# Nanobody replacements against a DRTGG domain-containing protein

The target was a DRTGG domain-containing protein from Bacillota.

Target sequence: MKIKEIKEILNAEILTGEEYLDREVKYAFSSDLMSDILACVNSETILLTGLNNPQIMKAAEMVDLSAIVFVRGKRPASTIIEIAKKKNFVIMFTEETMYTASGKLYKENLEGLTIKKEVGNQ

Starting nanobody, numbered sequentially: EVQLLESGGGEVQPGGSLRLSCAASGFTFSAEILHWYRQAPGKQREWVSTIGPKGSTLYAESVKGRFTISRDNAKNTLYLQMSSLRAEDTAVYYCARRDRENPTALVWGQGTLVTVKP

Modelled complex:
């Protein structure tokens, strides 16, 4: 699914990265937890979040995210937008709640990530 | 075959310090995002800290300012320097990385026990 399609489905505003709307993502992931983002998200995933942690851009760069949608009309700080612009990142926001935004994308057949059970010795 | 092996756990008084190590093998250590998690008795495993391949660090609020994550790529070793330890820091500490073959899963070590005496 192209990011421009996600923009239309969610009635989202592009805050930066308008030149990258033809990028494709295979998965959506919705979380307000930094740990879930760091553990699970990859470069083929769009993140839906209400997380207003100033460290979100460090996490996004670390996991090589393509785009973030801020939900519930939660506009990120200008410093987040400026960093994202320098990193060629797509930042959007929508008035939709996390559940409604996730549901709209799922209805359009954008897959969610499957978090596997623990692997390793316990 | 991937191996993560924690060490450096033990008993410590409140306010004390410990340094945990995680020896790694079987993957390109310098390219990986590496994590510390912990699990207190009867609780869910919780995230503690993360370090990226370029050295960027992130911390859970409960440990920020007291714990320092670091890595030594020459020794394939991840560290967690813990200071100002509290009773609530008592847990089994695990290092973790992403499974390259199953990128939504983590690969875990066996854990090392940290006990902060009451």
């Amino acid at each position: 699914m192209k990011i421009k399609e996600i923009k239309e489905i969610l009635n989202a505003e592009i805050l930066t990265g308008e030149e990258y709307l033809d990028r494709e993502v295979k998965y959506a992931f919705s979380s307000d937890l930094m740990s879930d983002i760091l553990a699970c998200v990859n470069s083929e995933t769009i993140l839906l979040t209400g997380l207003n942690n100033p460290q979100i851009m460090k996490a996004a760069e670390m996991v090589d995210l393509s785009a973030i949608v801020f939900v519930r009309g939660k506009r990120p700080a200008s410093t987040i937008i400026e960093i994202a612009k320098k990193k060629n990142f797509v930042i959007m926001f929508t008035e939709e709640t996390m559940y409604t935004a996730s549901g709209k994308l799922y209805k359009e057949n954008l897959e969610g990530l499957t978090i596997k059970k623990e692997v390793g010795n316990q | 075959e991937v191996q993560l092996l924690e060490s450096g756990g033990g008993e410590v008084q409140p306010g004390g310090s410990l340094r945990l190590s995680c020896a790694a093998s079987g993957f390109t250590f310098s390219a990986e995002i590496l994590h510390w998690y912990r699990q207190a008795p009867g609780k869910q495993r919780e995230w503690v800290s993360t370090i990226g391949p370029k050295g960027s660090t992130l911390y859970a609020e409960s440990v920020k300012g007291r714990f320092t994550i670091s890595r030594d790529n020459a020794k394939n070793t991840l560290y967690l320097q813990m200071s100002s330890l509290r009773a609530e820091d008592t847990a089994v500490y695990y290092c973790a990385r992403r499974d390259r073959e199953n990128p939504t899963a983590l690969v875990w070590g066996q854990g090392t026990l940290v006990t902060v005496k009451p």

All structures and binding outcomes here came from computation, and none from experiment.

## CDR3 and the target surface around Ala39

The first mutant, T104G+L106N, was superior by the score and became the parent. In CDR3, Thr104 had rested against target Leu113 and Thr114, and Leu106 against target Ala39. Gly104 instead made a backbone-to-backbone hydrogen bond with Ala39, while Asn106 only grazed target Glu118. Glycine's flexibility may have let the loop approach more closely, though neither replacement was tested alone.

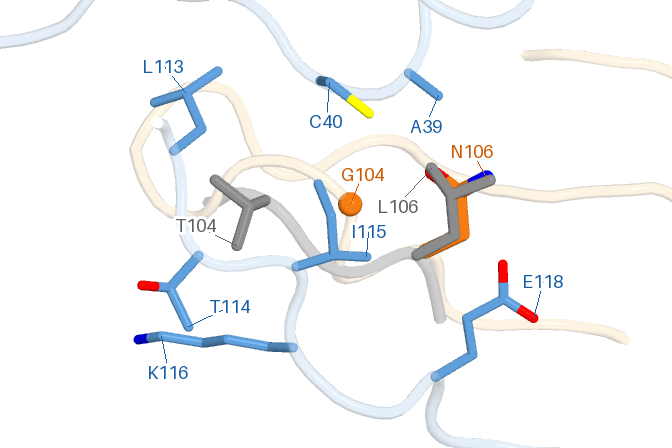
T104G+L106N near target Ala39, Thr114 and Glu118, with old side chains gray, new ones orange and target residues blue. Throughout, dashed lines are the polar contacts of just the one model drawn; some don't hold up in repeat predictions, and the text doesn't count them.

R100Y+G104Q left the modelled interaction about the same, so the parent stayed. Tyr100 gave up the salt bridge from Arg100 to target Asp64, and Gln104 exchanged the bond to target Ala39 for a faint touch on Ile115. The contacts did not explain why these losses cost so little.

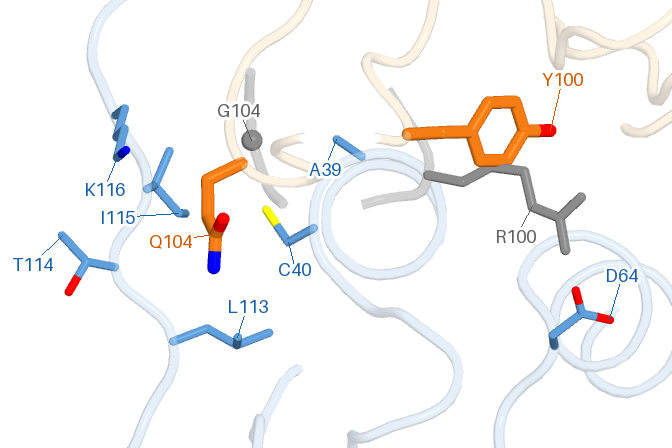
R100Y+G104Q with target Ala39, Asp64 and Ile115.

A105I was computed to be favorable and was carried forward. Ala105 had scarcely reached target Lys116, whereas Ile105 settled against target Ala39. The larger hydrophobic group probably covered that spot well enough to outweigh a lost contact between binder Arg98 and target Val63.

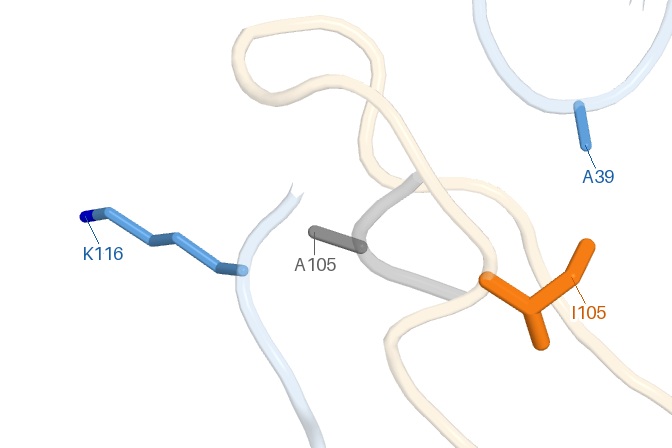
A105I beside target Ala39 and Lys116.

With I105A+N106L, the modelled interaction got much weaker. Leu106 took over from Ile105 against target Ala39, but binder Gly104 lost its bond to that residue, Arg98 stopped packing there, and Pro103 left target Cys40. Covering Ala39 was apparently not enough without the surrounding loop contacts.

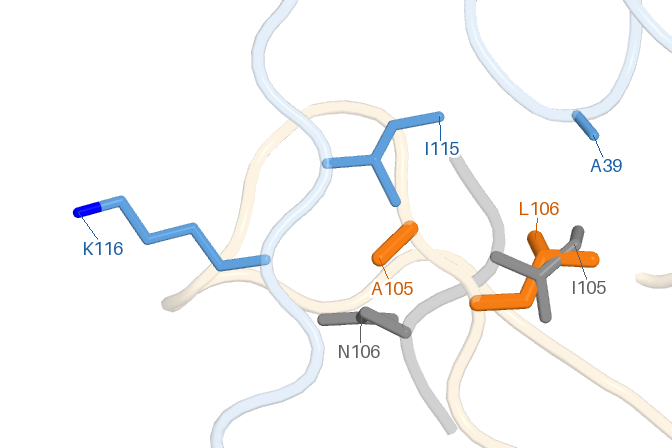
I105A+N106L near target Ala39, Ile115 and Lys116, with the old binder laid onto the new pose.

G104T+N106L was far inferior by the score. Thr104 brushed several target residues without keeping glycine's backbone bond, and Leu106 again occupied target Ala39 while binder Ile105 lost it. The benefit of isoleucine therefore seemed to depend on its neighbors.

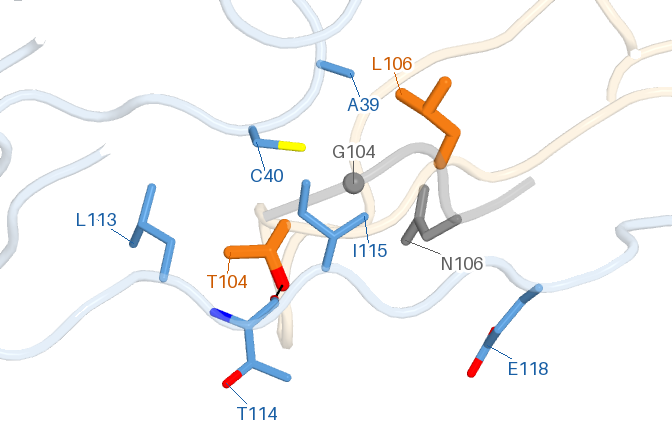
G104T+N106L among target Ala39, Cys40, Thr114 and Glu118.

## CDR3 and the target's C-terminal strand

The predicted effect of R98L+N102Y was positive, and this mutant became the parent. Arg98 had hydrogen-bonded to the backbone of target Leu38 and Val41; Leu98 kept only the packing against Ala39. Where Asn102 had lacked a steady partner, Tyr102 bonded to the backbone of target Cys40 and lay against Cys40, Leu113, Thr114 and Lys116, as suits a broad ring with a polar tip.

The pose also shifted. Binder Arg100 now lay against target Ala39, Cys40, Val41 and Val63, binder residues 104 to 106 ran along the target strand from Lys116 to Val119, and framework Tyr94 reached target Asn121. The gain could have come from either replacement or from the rearrangement as a whole.

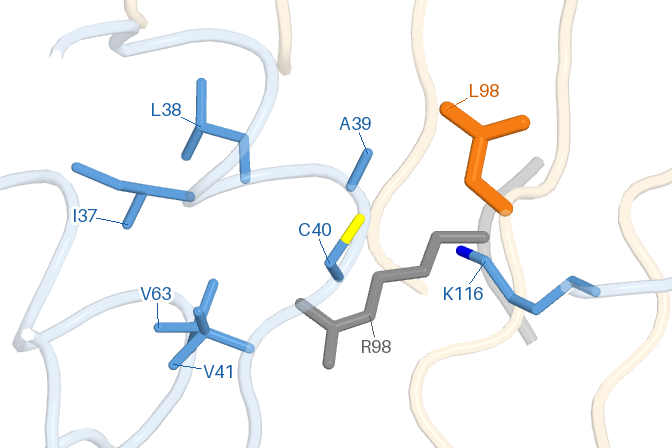
R98L with target Leu38, Ala39, Cys40 and Val41.

G104E was expected to be a much weaker binder. In the shifted pose, Gly104 had shared a backbone hydrogen bond with target Lys117. Glu104 found no lasting partner, and binder Ile33, His35 and Tyr94 also lost contacts. Glutamine had been tolerated here in an earlier double mutant, so the trouble may have been the charge or a need for glycine specific to this pose.

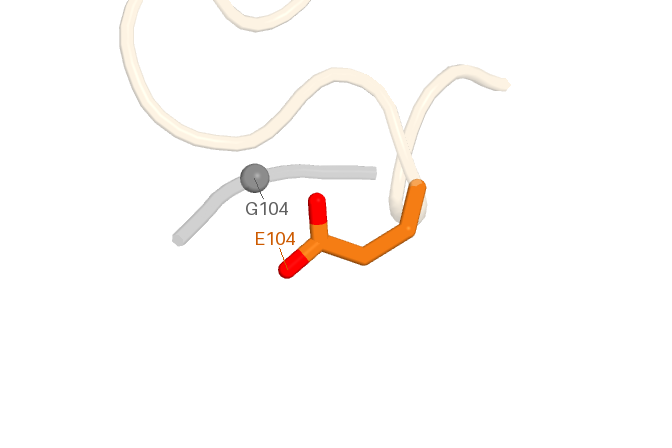
G104E, with the old binder laid onto the new pose and no target residue close enough to draw.

I105Y+N106L was computed to be strongly unfavorable. Ile105 had leaned on target Val119, while Asn106 had hydrogen-bonded to target Lys116 and Glu118 and paired its backbone with Lys117 and Val119. Tyr105 gained a bond to Glu118, but the pose moved and Leu106 held nothing steadily. Leucine lacks asparagine's polar amide, which plausibly helped undo the pairing.

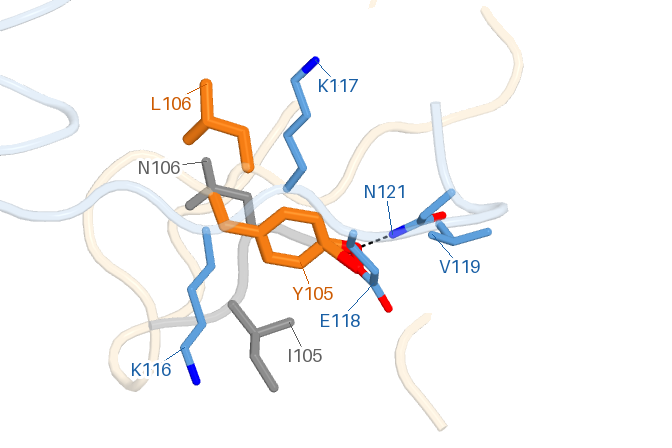
I105Y+N106L along target Lys116, Lys117, Glu118 and Val119.

## The CDRs across the target's helices and strand

For L58W+I105F, the predicted effect was strongly negative. In CDR2, Leu58 had nestled among target Leu38, Gln55, Lys58, Ala59 and Met62. Trp58 traded Gln55 for Met34, while framework Trp47 lost its hold on target Met34 and Leu38. Phe105 failed to keep the contact with target Val119. Either ring may have been too bulky for its site.

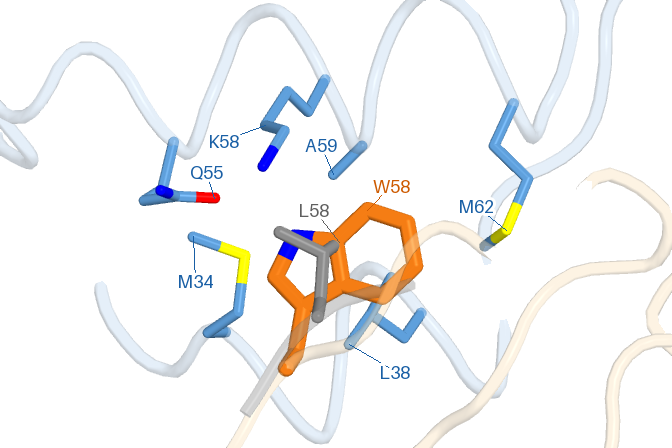
L58W amid target Met34, Leu38, Gln55 and Met62.

The modelled interaction became far weaker with R100Y+N106E. Arg100 had hydrogen-bonded to the backbone of target Val41 and Val63; Tyr100 lay against target Ala39, Cys40 and Ile115 without those bonds. Glu106 reduced asparagine's network to a backbone bond with target Glu118, whose like charge may also have repelled it. The two effects could not be separated.

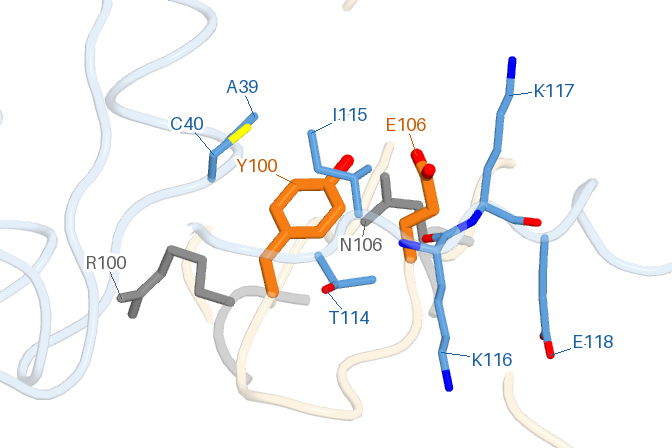
R100Y+N106E with target Ala39, Cys40, Ile115 and Glu118.

By the score, L58Q+N106Y was greatly inferior to the parent. The complex could not be modelled with confidence, so no new contacts could be trusted. A polar group in the hydrophobic site of binder Leu58 and a large ring in place of Asn106 were both plausible causes.

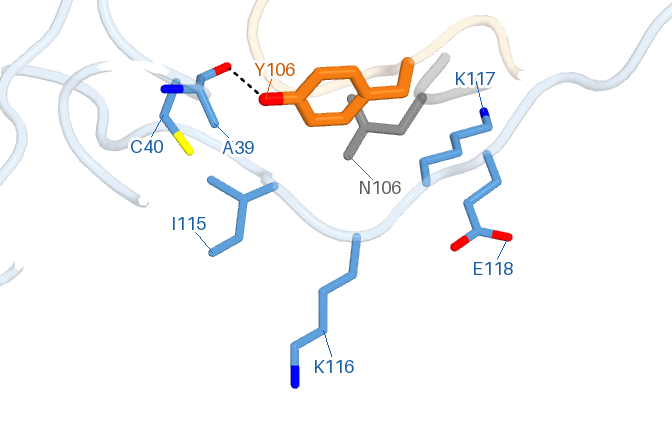
N106Y drawn with target Lys116, Lys117 and Glu118.

H35M, a single replacement in CDR1, had a large negative predicted effect. His35 had touched target Leu38, but Met35 made no stable contact. Binder Thr50 also left Leu38, and Tyr94 left target Asn121. The compact, rigid ring may have supported a fit that a flexible chain could not, despite being more hydrophobic.

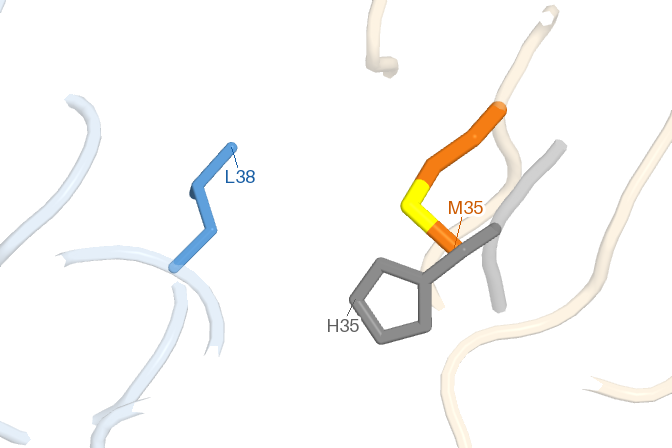
H35M next to target Leu38.

Back in CDR3, D99E+R100F was computed to be highly unfavorable. Glu99 preserved the bond from its backbone to target Lys116, but Phe100 retained only the packing against target Val63. Binder Tyr102 also lost target Cys40, and Asn106 its bond to Lys116. The loss of arginine's hydrogen bonds was a likely cause, although Glu99 could have contributed.

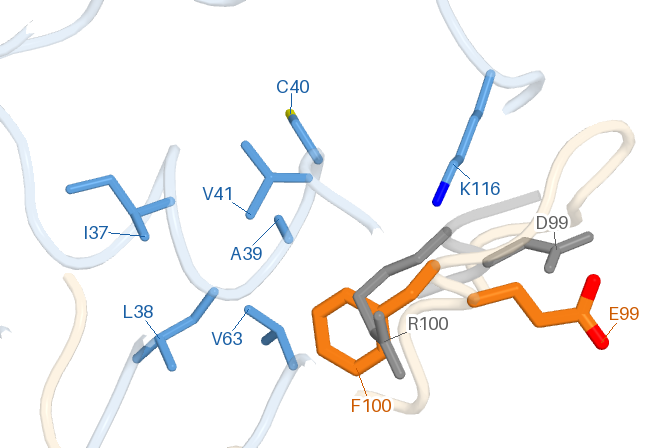
D99E+R100F near target Cys40, Val41, Val63 and Lys116.

I33V+L98R was expected to be a weaker binder. The shorter Val33 in CDR1 kept target Met62 but no longer reached Val63. Arg98 bonded to the target backbone from Leu38 to Val41, yet the pose shifted, separating binder His35 from target Leu38 and binder Tyr94 from target Asn121. The added hydrogen bonds apparently did not repay the losses.

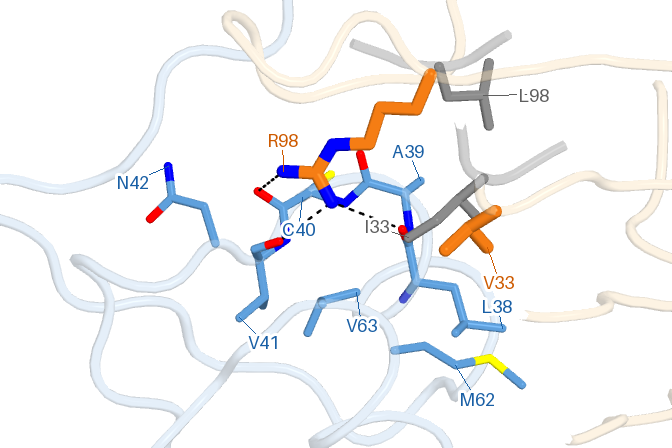
I33V+L98R with target Leu38, Val41, Met62 and Val63.

D99F+R100K made the modelled interaction weaker. Phe99 kept the backbone bond to target Lys116, while Lys100 bonded to the backbone of target Leu38 and Ala39 instead of Val41 and Val63. Binder Tyr94 and Asn106 lost hydrogen bonds too. Positive charge alone seemed not to replace arginine's flat guanidinium group, though Phe99 may have shared the blame.

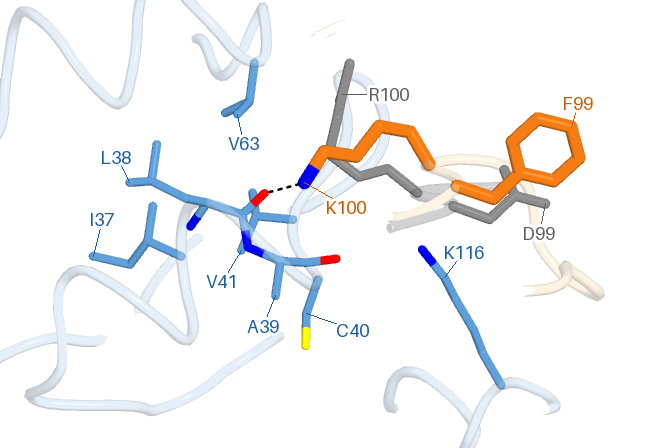
D99F+R100K beside target Leu38, Ala39, Val41 and Lys116.

The predicted effect of S56P+L58I in CDR2 was roughly neutral, and the parent was retained. Pro56 rested on target Lys58, which Ser56 had only skimmed, and Ile58 met the same target residues as leucine. Binder Tyr94 lost its bond to target Asn121. The helical patch seemed to accept another aliphatic side chain of the same size.

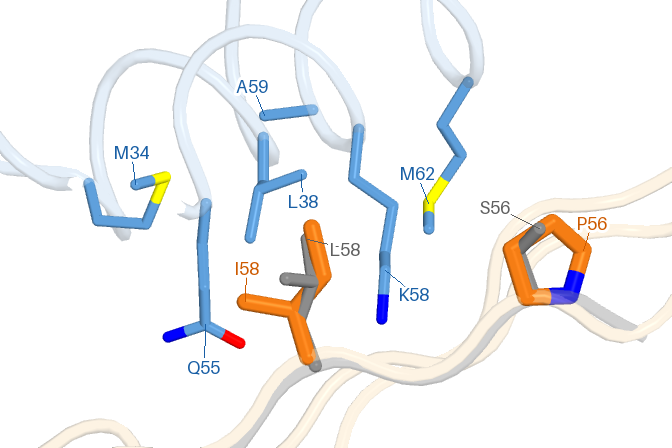
S56P+L58I against target Leu38, Gln55, Lys58 and Met62.

I105A on its own was inferior by the score. Ala105 lost the contact with target Val119, and farther away binder Ile33 came off target Val63 and binder His35 off target Leu38. Isoleucine probably helped seat the whole nanobody as well as supplying local packing.

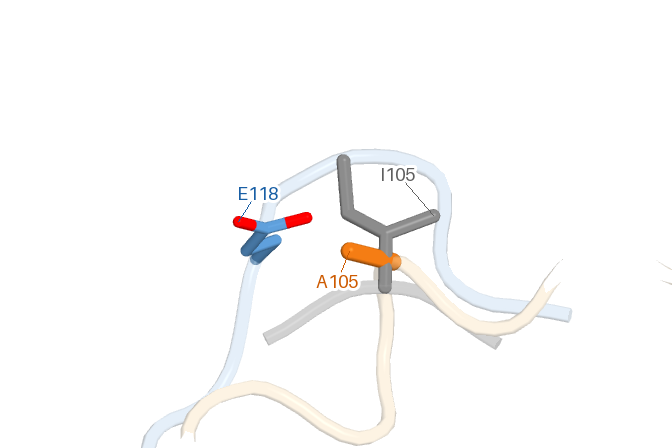
I105A near target Glu118, with the old binder laid onto the new pose.

## The whole interface

The best design carried T104G+L106N, A105I and R98L+N102Y. It was expected to be a much stronger binder than the starting nanobody, and its interface was predicted with confidence.

Final sequence: EVQLLESGGGEVQPGGSLRLSCAASGFTFSAEILHWYRQAPGKQREWVSTIGPKGSTLYAESVKGRFTISRDNAKNTLYLQMSSLRAEDTAVYYCARLDREYPGINVWGQGTLVTVKP

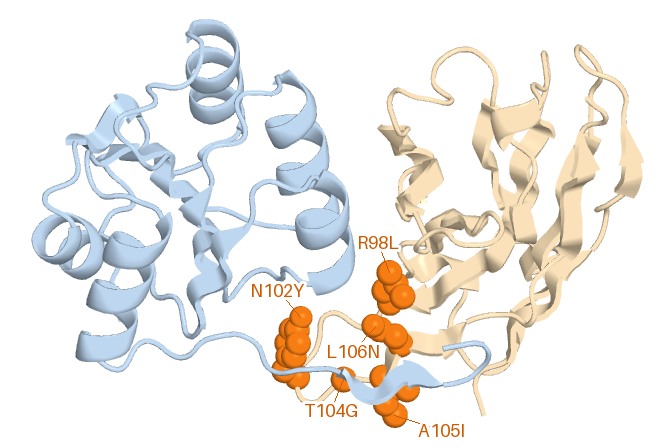
The final complex, with the target pale blue, the binder pale orange and side chains that differ from the start as orange spheres.

Against the target's helical patch around Leu38, Met62 and Val63, the predictions favored keeping binder Ile33, His35 and Trp47, with a medium aliphatic residue, leucine or isoleucine, at 58. Around target Ala39 to Val41, they favored binder Leu98 together with Tyr102, plus Arg100 to donate hydrogen bonds to the target backbone. Along the target strand from Lys116 to Val119, they favored glycine at binder position 104, a branched hydrophobic isoleucine at 105 and a small polar asparagine at 106.

In this pose, the clearest replacements to avoid were H35M, G104E and I105A, each computed to be unfavorable alone. Double mutants also argued, less directly, against aromatic rings at binder positions 58, 100 and 105, and every mutant that gave up Asn106 was predicted to bind far more weakly.